# Designing a minibinder for a TraR/DksA family regulator

The target is a TraR/DksA family transcriptional regulator from Nocardioides.

Target sequence: MTLKPTGAQREYLDELRSELLRAAYQRTQQLTSLSPAGLDEDPVQAAHRASVRRILDQVHEALDRMDAGTYGECVACGRLLALLDLRRRPWVDCCDTCARSSV

Starting binder sequence: SPEKLEEELAKIEEKVPEEAMRHFKFLRRLVMEMARKVGEKIAEEGIKIVAEEAKKGDLAEAIRKVGELLEKKLEEKKEEESN

In silico complex, binder last:
């Protein structure tokens, strides 16, 4: 239940939101500087563009979870993610256990 | 007011093509964050950027311009509050 975080938690979430917004903006610039897919496409360029797109998607999904009030919950098992983990990787959506078992 | 900003953004959204919708949704977040953290006057400048770049079909450029404006204004506000 994370509908109404406390004041200190709200400030911490605001910091994480700002970092996610910055990451999304930076990744968008990175995509803009890459060659369009239909111009001079080779597998290495395609893989790099896909990787940047995937990171950008993860950031947007994290922002979506903040809007929905579910940010900080593992999407696989529902447990709360450690605040230290979120501070280092604010886009993460799974705990280490679930991430290692997703095969 | 936040409602007025949302109404202006909704008008632009009606003209955004499907392939650019993700960029627009992110721009909405940037503009509302501007309003929340800096002020509605700056957020309206962001909306003008969004509208102008949407006409050109280049919302990635809008993200660059709005993102830079937000970062600049946040830095200015943080400096003022630290003293």

All structures and outcomes here come from computed predictions, not from measurements.

## The helix 2 face and position 64 on helix 4

Binder Glu33 rests against target Leu21. Does Glu33 to Met make the modelled binder stickier?

Prediction: No, less sticky. The mutant has no reliable placement on the target, so its contacts offer no explanation. The starting design remains the incumbent, the best so far and the parent of each mutant until one improves on it.

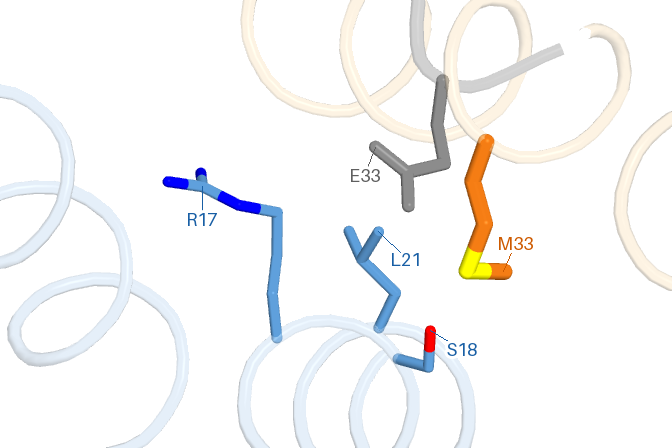
Glu33 to Met, with the old side chain gray, the new one orange, and target Arg17, Ser18 and Leu21 blue. Only one of the repeated predictions is pictured each time, with dashes for its possible hydrogen bonds; the text follows the consensus of the predictions, so the two can differ.

Binder Phe26 nestles among target Leu21, Ala24, Tyr25, His60 and Leu63. Would Phe26 to Trp be expected to raise or lower binding?

Prediction: Lower it, most likely. No dependable complex emerges, perhaps because the larger indole ring overfills this mostly nonpolar patch.

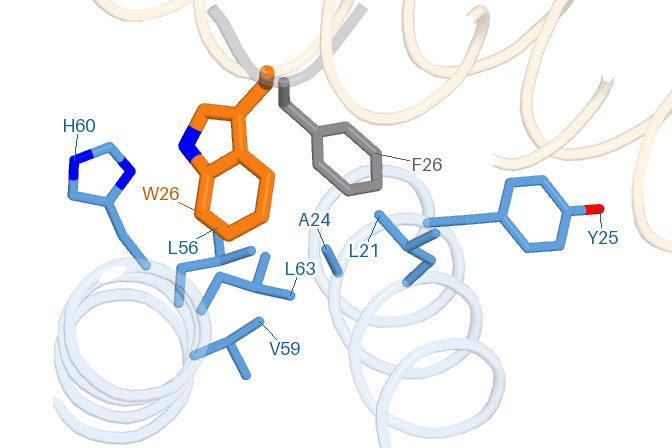
Phe26 to Trp among target Leu21, Ala24, Tyr25, His60 and Leu63.

Binder Arg22 forms a salt bridge with target Asp57 and leans on target His60. After Arg22 to Gln, is the binder predicted to attach better?

Prediction: No, about as before, and the incumbent stays. Gln22 only grazes target His60, while binder Glu33 gains a hydrogen bond to target Ser18, which may offset the lost bridge.

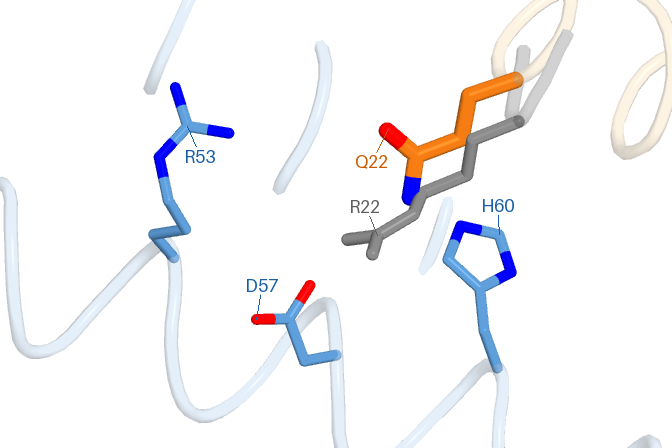
Arg22 to Gln beside target Arg53, Asp57 and His60.

Binder Arg64 lies against target Gln29, and binder Arg22 pairs with target Asp57. Do Arg22 to Asn and Arg64 to Leu make the modelled binder stickier?

Prediction: No, less sticky. The binding mode becomes uncertain, and neither substitution can be blamed alone.

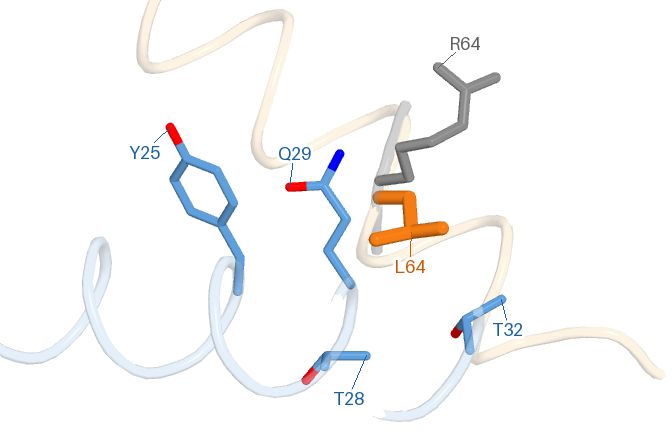
Arg64 to Leu near target Tyr25, Thr28, Gln29 and Thr32.

Binder Arg29 touches target Leu63 and bridges to target Asp64 and Asp67. Would Arg29 to Phe be expected to raise or lower binding when combined with Arg22 to Lys, Glu33 to Arg and Arg64 to Lys?

Prediction: Lower it, most likely. The mutant finds no convincing position. An uncharged ring cannot replace Arg29's salt bridges, though the other substitutions may contribute.

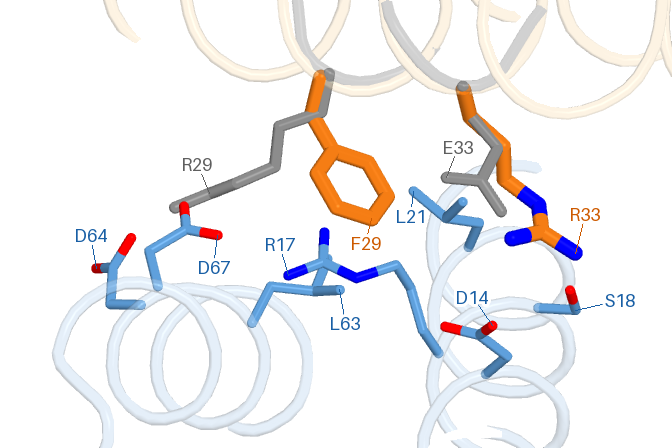
Arg29 to Phe and Glu33 to Arg, overlaid on the incumbent's pose, with target Arg17, Leu21, Asp64 and Asp67.

Binder Glu79 makes no lasting target contact. After Glu79 to Lys, together with Arg22 to Lys, Arg29 to Phe and Arg64 to Lys at the same contact sites, is attachment predicted to improve?

Prediction: No, the binder attaches less well. Placement is again unreliable even with Glu33 kept, which casts suspicion on the shared substitutions without singling one out.

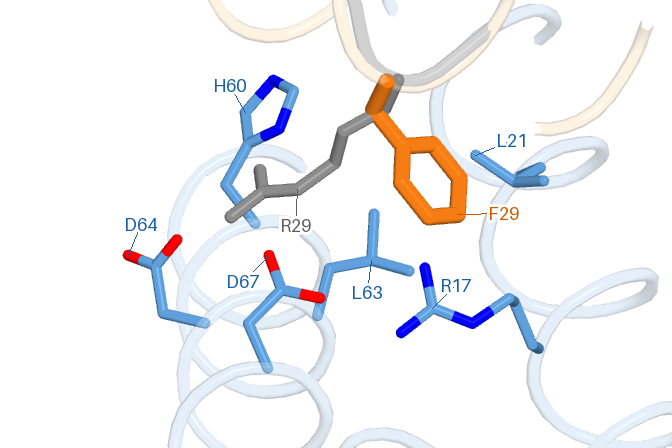
Arg29 to Phe, overlaid on the incumbent's pose, near target Leu63, Asp64 and Asp67.

## Around target Leu21 and Tyr25

On helix 4, binder Ala60 brushes target Thr28 and Thr32, and binder Arg64 meets target Gln29. Do Ala60 to Glu and Arg64 to Lys make the modelled binder stickier?

Prediction: Yes, far stickier, and this mutant becomes the incumbent. Lys64 makes a backbone hydrogen bond with target Tyr25, while Glu60 has no steady partner. Binder Arg29 reaches target Leu21 and binder Glu33 bonds to target Ser18, although helix 2 loses packing elsewhere. The pair may help by reseating the whole binder.

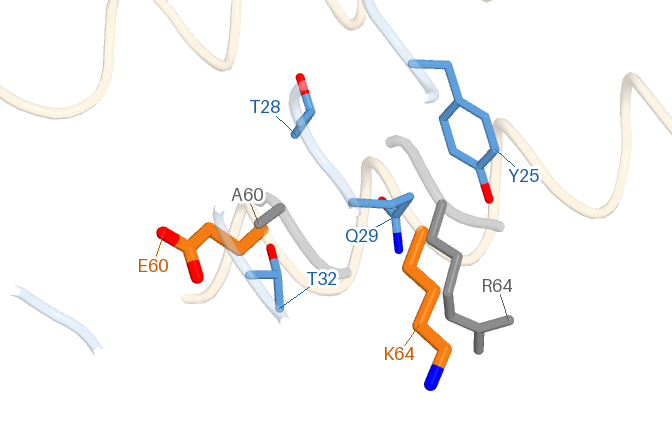
Arg64 to Lys and Ala60 to Glu facing target Tyr25, Thr28, Gln29 and Thr32.

Binder Glu33 now touches target Ser18 and Leu21, binder Lys64 and, faintly, Gly67 meet target Tyr25, and binder Glu60 is free. Would Glu33 to Thr, Glu60 to Gln, Lys64 to Leu and Gly67 to Ile be expected to raise or lower binding?

Prediction: Lower it greatly, most likely. No trustworthy arrangement results. Ile67 might crowd target Tyr25, but the cause is not isolated.

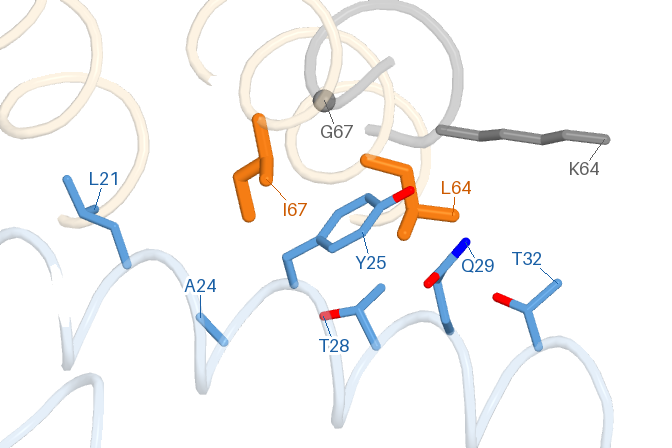
Lys64 to Leu and Gly67 to Ile near target Ala24, Tyr25, Thr28 and Gln29.

Binder Phe26 contacts target Leu21, Ala24, Tyr25 and His60, binder Arg29 bridges target Asp64 and Asp67, and binder Ile63 and Glu71 touch target Tyr25. After Phe26 to Leu, Arg29 to His, Ile63 to Phe and Glu71 to Arg, is attachment predicted to improve?

Prediction: No, the binder attaches far less well. Every new side chain finds packing, but His29 makes no salt bridges. Shorter and mostly neutral, histidine is one plausible cause.

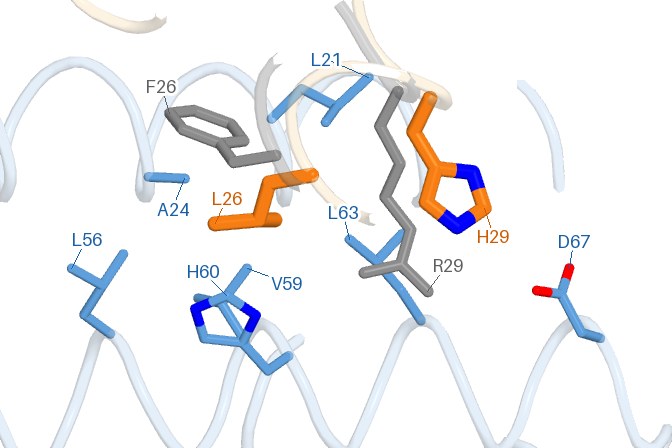
Arg29 to His and Phe26 to Leu with target Leu21, Ala24, His60, Leu63 and Asp67.

Binder Glu68 just skims target Tyr25. Does Glu68 to Phe make the modelled binder stickier?

Prediction: No, much less sticky. Phe68 also only skims the tyrosine. Binder Lys64 loses its hydrogen bond and binder Phe26 regains target Leu63, small shifts that do not explain so large a drop.

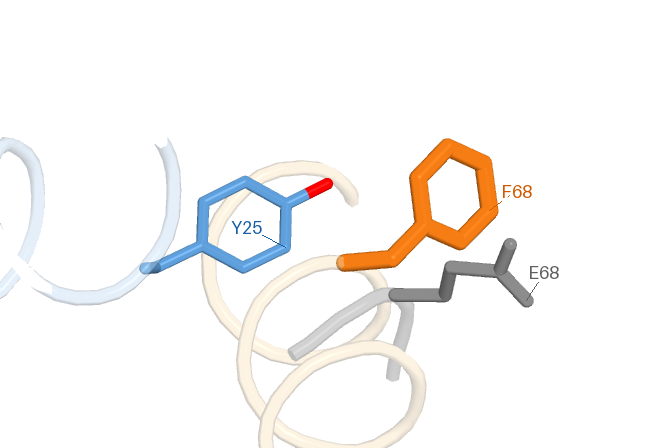
Glu68 to Phe beside target Tyr25.

Binder Glu33 hydrogen-bonds to target Ser18 and lies on target Leu21. Would Glu33 to Arg alone be expected to raise or lower binding?

Prediction: Lower it sharply, most likely. The complex loses its defined geometry. Target Arg17 is nearby, so a long positive side chain may be repelled here.

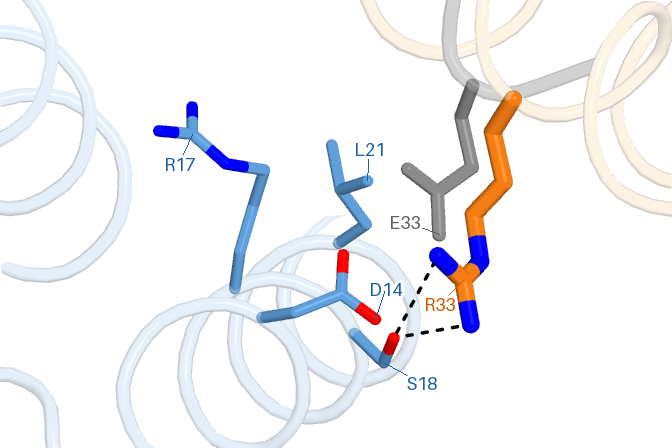
Glu33 to Arg near target Asp14, Arg17, Ser18 and Leu21.

Binder Phe26 still sits against target Leu21, Ala24, Tyr25 and His60. After Phe26 to Leu alone, is attachment predicted to improve?

Prediction: Yes, the binder attaches better, giving a new incumbent. Leu26 keeps only target Ala24 and His60, and binder Lys64 loses its hydrogen bond. However, binder Arg22 regains target His60, binder Glu60 bonds to target Thr32, and binder Glu71 bridges to target Arg22. A smaller hydrophobic residue may let the helices settle better. The earlier loss involving Leu26 therefore probably arises from its companions.

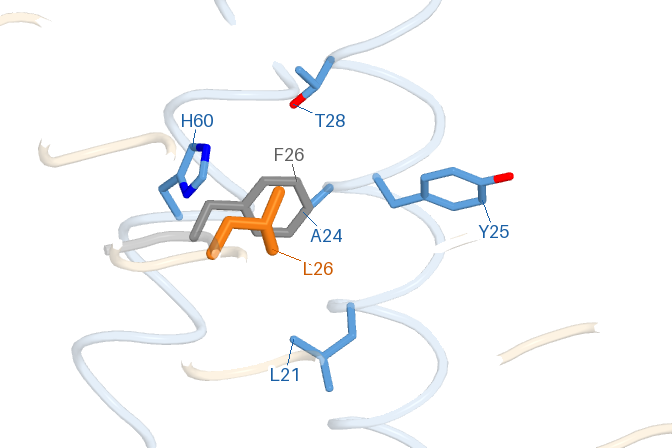
Phe26 to Leu among target Leu21, Ala24, Tyr25, Thr28 and His60.

## The helix 4 face and the charged rim

Binder Glu71 pairs with target Arg22 and touches target Tyr25. Does Glu71 to Met make the modelled binder stickier?

Prediction: No, about equally sticky, so the incumbent stays. Met71 lies against both residues, while binder Glu60 loses its hydrogen bond and binder Ile63 leaves target Tyr25. Nonpolar contact seems to stand in for the salt bridge.

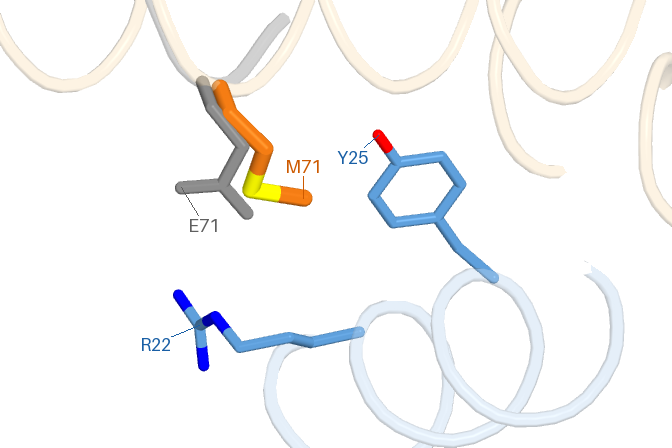
Glu71 to Met beside target Arg22 and Tyr25.

Binder Glu33 bonds to target Ser18, binder Lys64 and, lightly, Glu68 touch target Gln29, and binder Glu71 pairs with target Arg22. Would Glu33 to Leu, Lys64 to Arg, Glu68 to Ala and Glu71 to Gln be expected to raise or lower binding?

Prediction: Lower it, most likely. Leu33 keeps target Leu21 and Arg64 keeps target Gln29, but Ala68 loses contact and Gln71 merely brushes target Tyr25. Polar interactions apparently vanish with nothing to replace them.

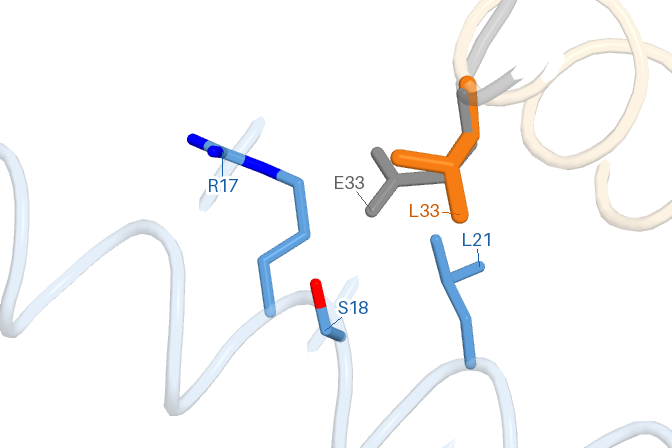
Glu33 to Leu near target Arg17, Ser18 and Leu21.

Binder Arg22 and Lys25 bridge to target Asp57 and Asp64 respectively, binder Glu60 bonds to target Thr32, and binder Ile63 touches target Tyr25 and Thr28. After Arg22 to Glu, Lys25 to Glu, Glu60 to Ala and Ile63 to Glu, is attachment predicted to improve?

Prediction: No, the binder attaches less well. Glu22 engages target Arg53 and His60 but sits near the like charge of target Asp57. Binder Glu25 loses contact, Ala60 scarcely reaches the target, and Glu63 retains only target Thr28. Added negative charge probably suits this acidic surface poorly.

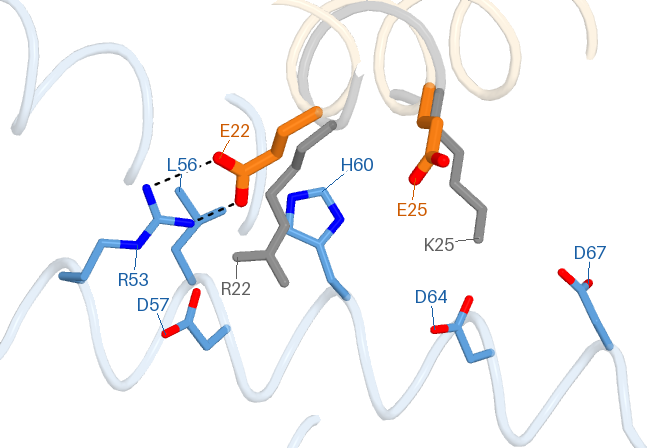
Arg22 to Glu and Lys25 to Glu facing target Arg53, Asp57, His60 and Asp64.

Binder Pro2 has no steady contact, binder Leu30 grazes target Leu21, binder Lys64 meets target Gln29, and binder Glu71 pairs with target Arg22. Do Pro2 to Lys, Leu30 to Met, Lys64 to Leu and Glu71 to Met make the modelled binder stickier?

Prediction: Yes, stickier, and all four pass into the incumbent. Leu64 spreads over target Thr28, Gln29 and Thr32. Binder Met30, Glu68 and Met71 gather around target Tyr25, while binder Lys2 stays free. Broader nonpolar packing may explain the gain, though no single substitution earns the credit.

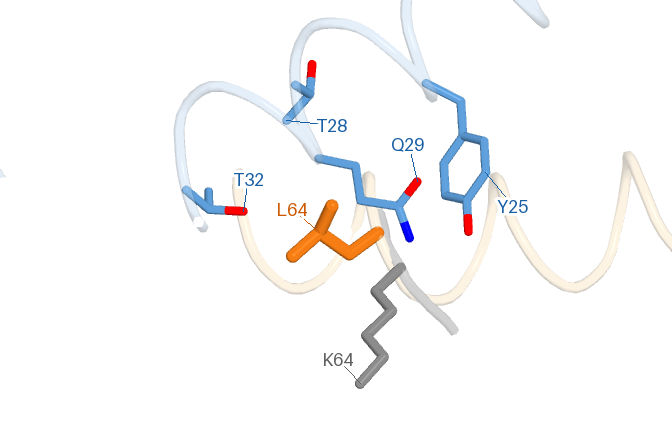
Lys64 to Leu with target Tyr25, Thr28, Gln29 and Thr32.

Binder Met71 rests on target Arg22 and Tyr25. Would Met71 to Tyr be expected to raise or lower binding?

Prediction: Neither; binding is likely unchanged, and Met71 stays. Tyr71 keeps that packing and adds hydrogen bonds to the backbone of target Leu21 and Arg22. Binder Met30 and Glu68 lose their hold on target Tyr25, perhaps cancelling the benefit.

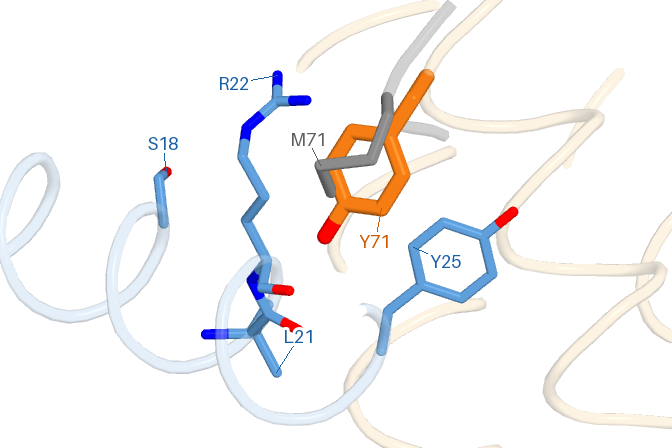
Met71 to Tyr near target Ser18, Leu21, Arg22 and Tyr25.

Binder Glu33 contacts target Ser18 and Leu21, and binder Glu68 lies on target Tyr25. After Glu33 to Val and Glu68 to Arg, is attachment predicted to improve?

Prediction: No, it is about as before, and neither is kept. Both positions retain their packing. Val33 lacks the hydrogen bond, but a new salt bridge from binder Lys37 to target Asp14 may compensate.

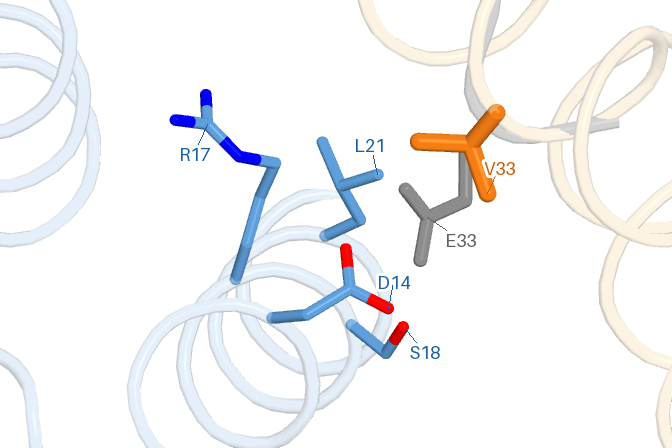
Glu33 to Val near target Asp14, Arg17, Ser18 and Leu21.

Binder Arg29 touches target Leu63 and bridges target Asp64 and Asp67, while binder Ile63 meets target Thr28. Do Arg29 to His and Ile63 to Phe make the modelled binder stickier?

Prediction: No, far less sticky. His29 contacts target Leu21 and Leu63 without salt bridges. Phe63 spreads onto target Ala24 and Tyr25, and binder Met30 loses that tyrosine. Lost charge pairing, crowding by the ring, or both could be responsible.

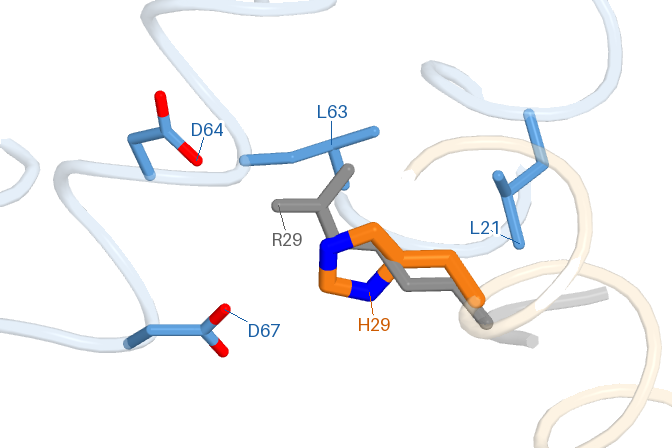
Arg29 to His with target Leu21, Leu63, Asp64 and Asp67.

## The whole interface

The best design, predicted to bind far better than the start, carries Pro2 to Lys, Phe26 to Leu, Leu30 to Met, Ala60 to Glu, Arg64 to Leu (by way of Lys) and Glu71 to Met.

Final binder sequence: SKEKLEEELAKIEEKVPEEAMRHFKLLRRMVMEMARKVGEKIAEEGIKIVAEEAKKGDLEEAILKVGELLMKKLEEKKEEESN

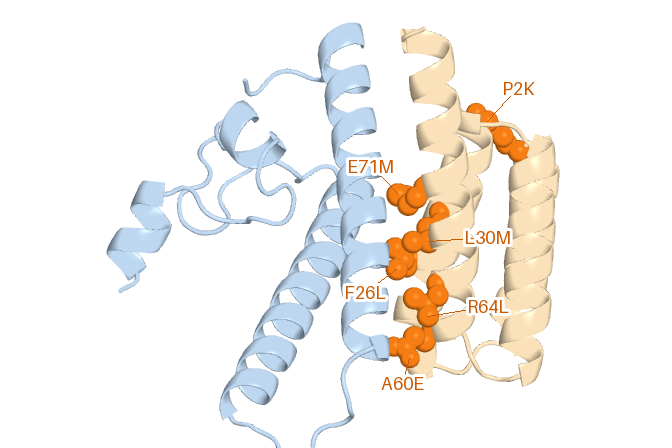
The final complex, with the target pale blue, the binder pale orange and side chains that differ from the start as orange spheres.

On helix 2, the predictions favor positive side chains facing target Asp57, Asp64 and Asp67. Binder Arg22, Lys25 and Arg29 supply them, although position 22 tolerates Gln. Every mutant lacking Arg29 fares worse, but always with other substitutions present. At binder position 26, against target Ala24 and His60, Leu is favored over Phe, and Phe over Trp. Binder Glu33 suits target Ser18 and Leu21, though Val is tolerated alongside binder Arg68.

Along the target helix from Arg22 to Thr32, the predictions favor largely nonpolar packing from binder Met30, Ile63, Leu64 and Met71, supported by binder Glu60 and Glu68. This evidence comes mostly from combined substitutions, and position 71 also accepts Glu or Tyr.

The predictions argue against Trp at binder position 26, Arg or Met at 33, Phe at 68, His29 together with Phe63, and a cluster of acidic residues opposite the target's aspartates.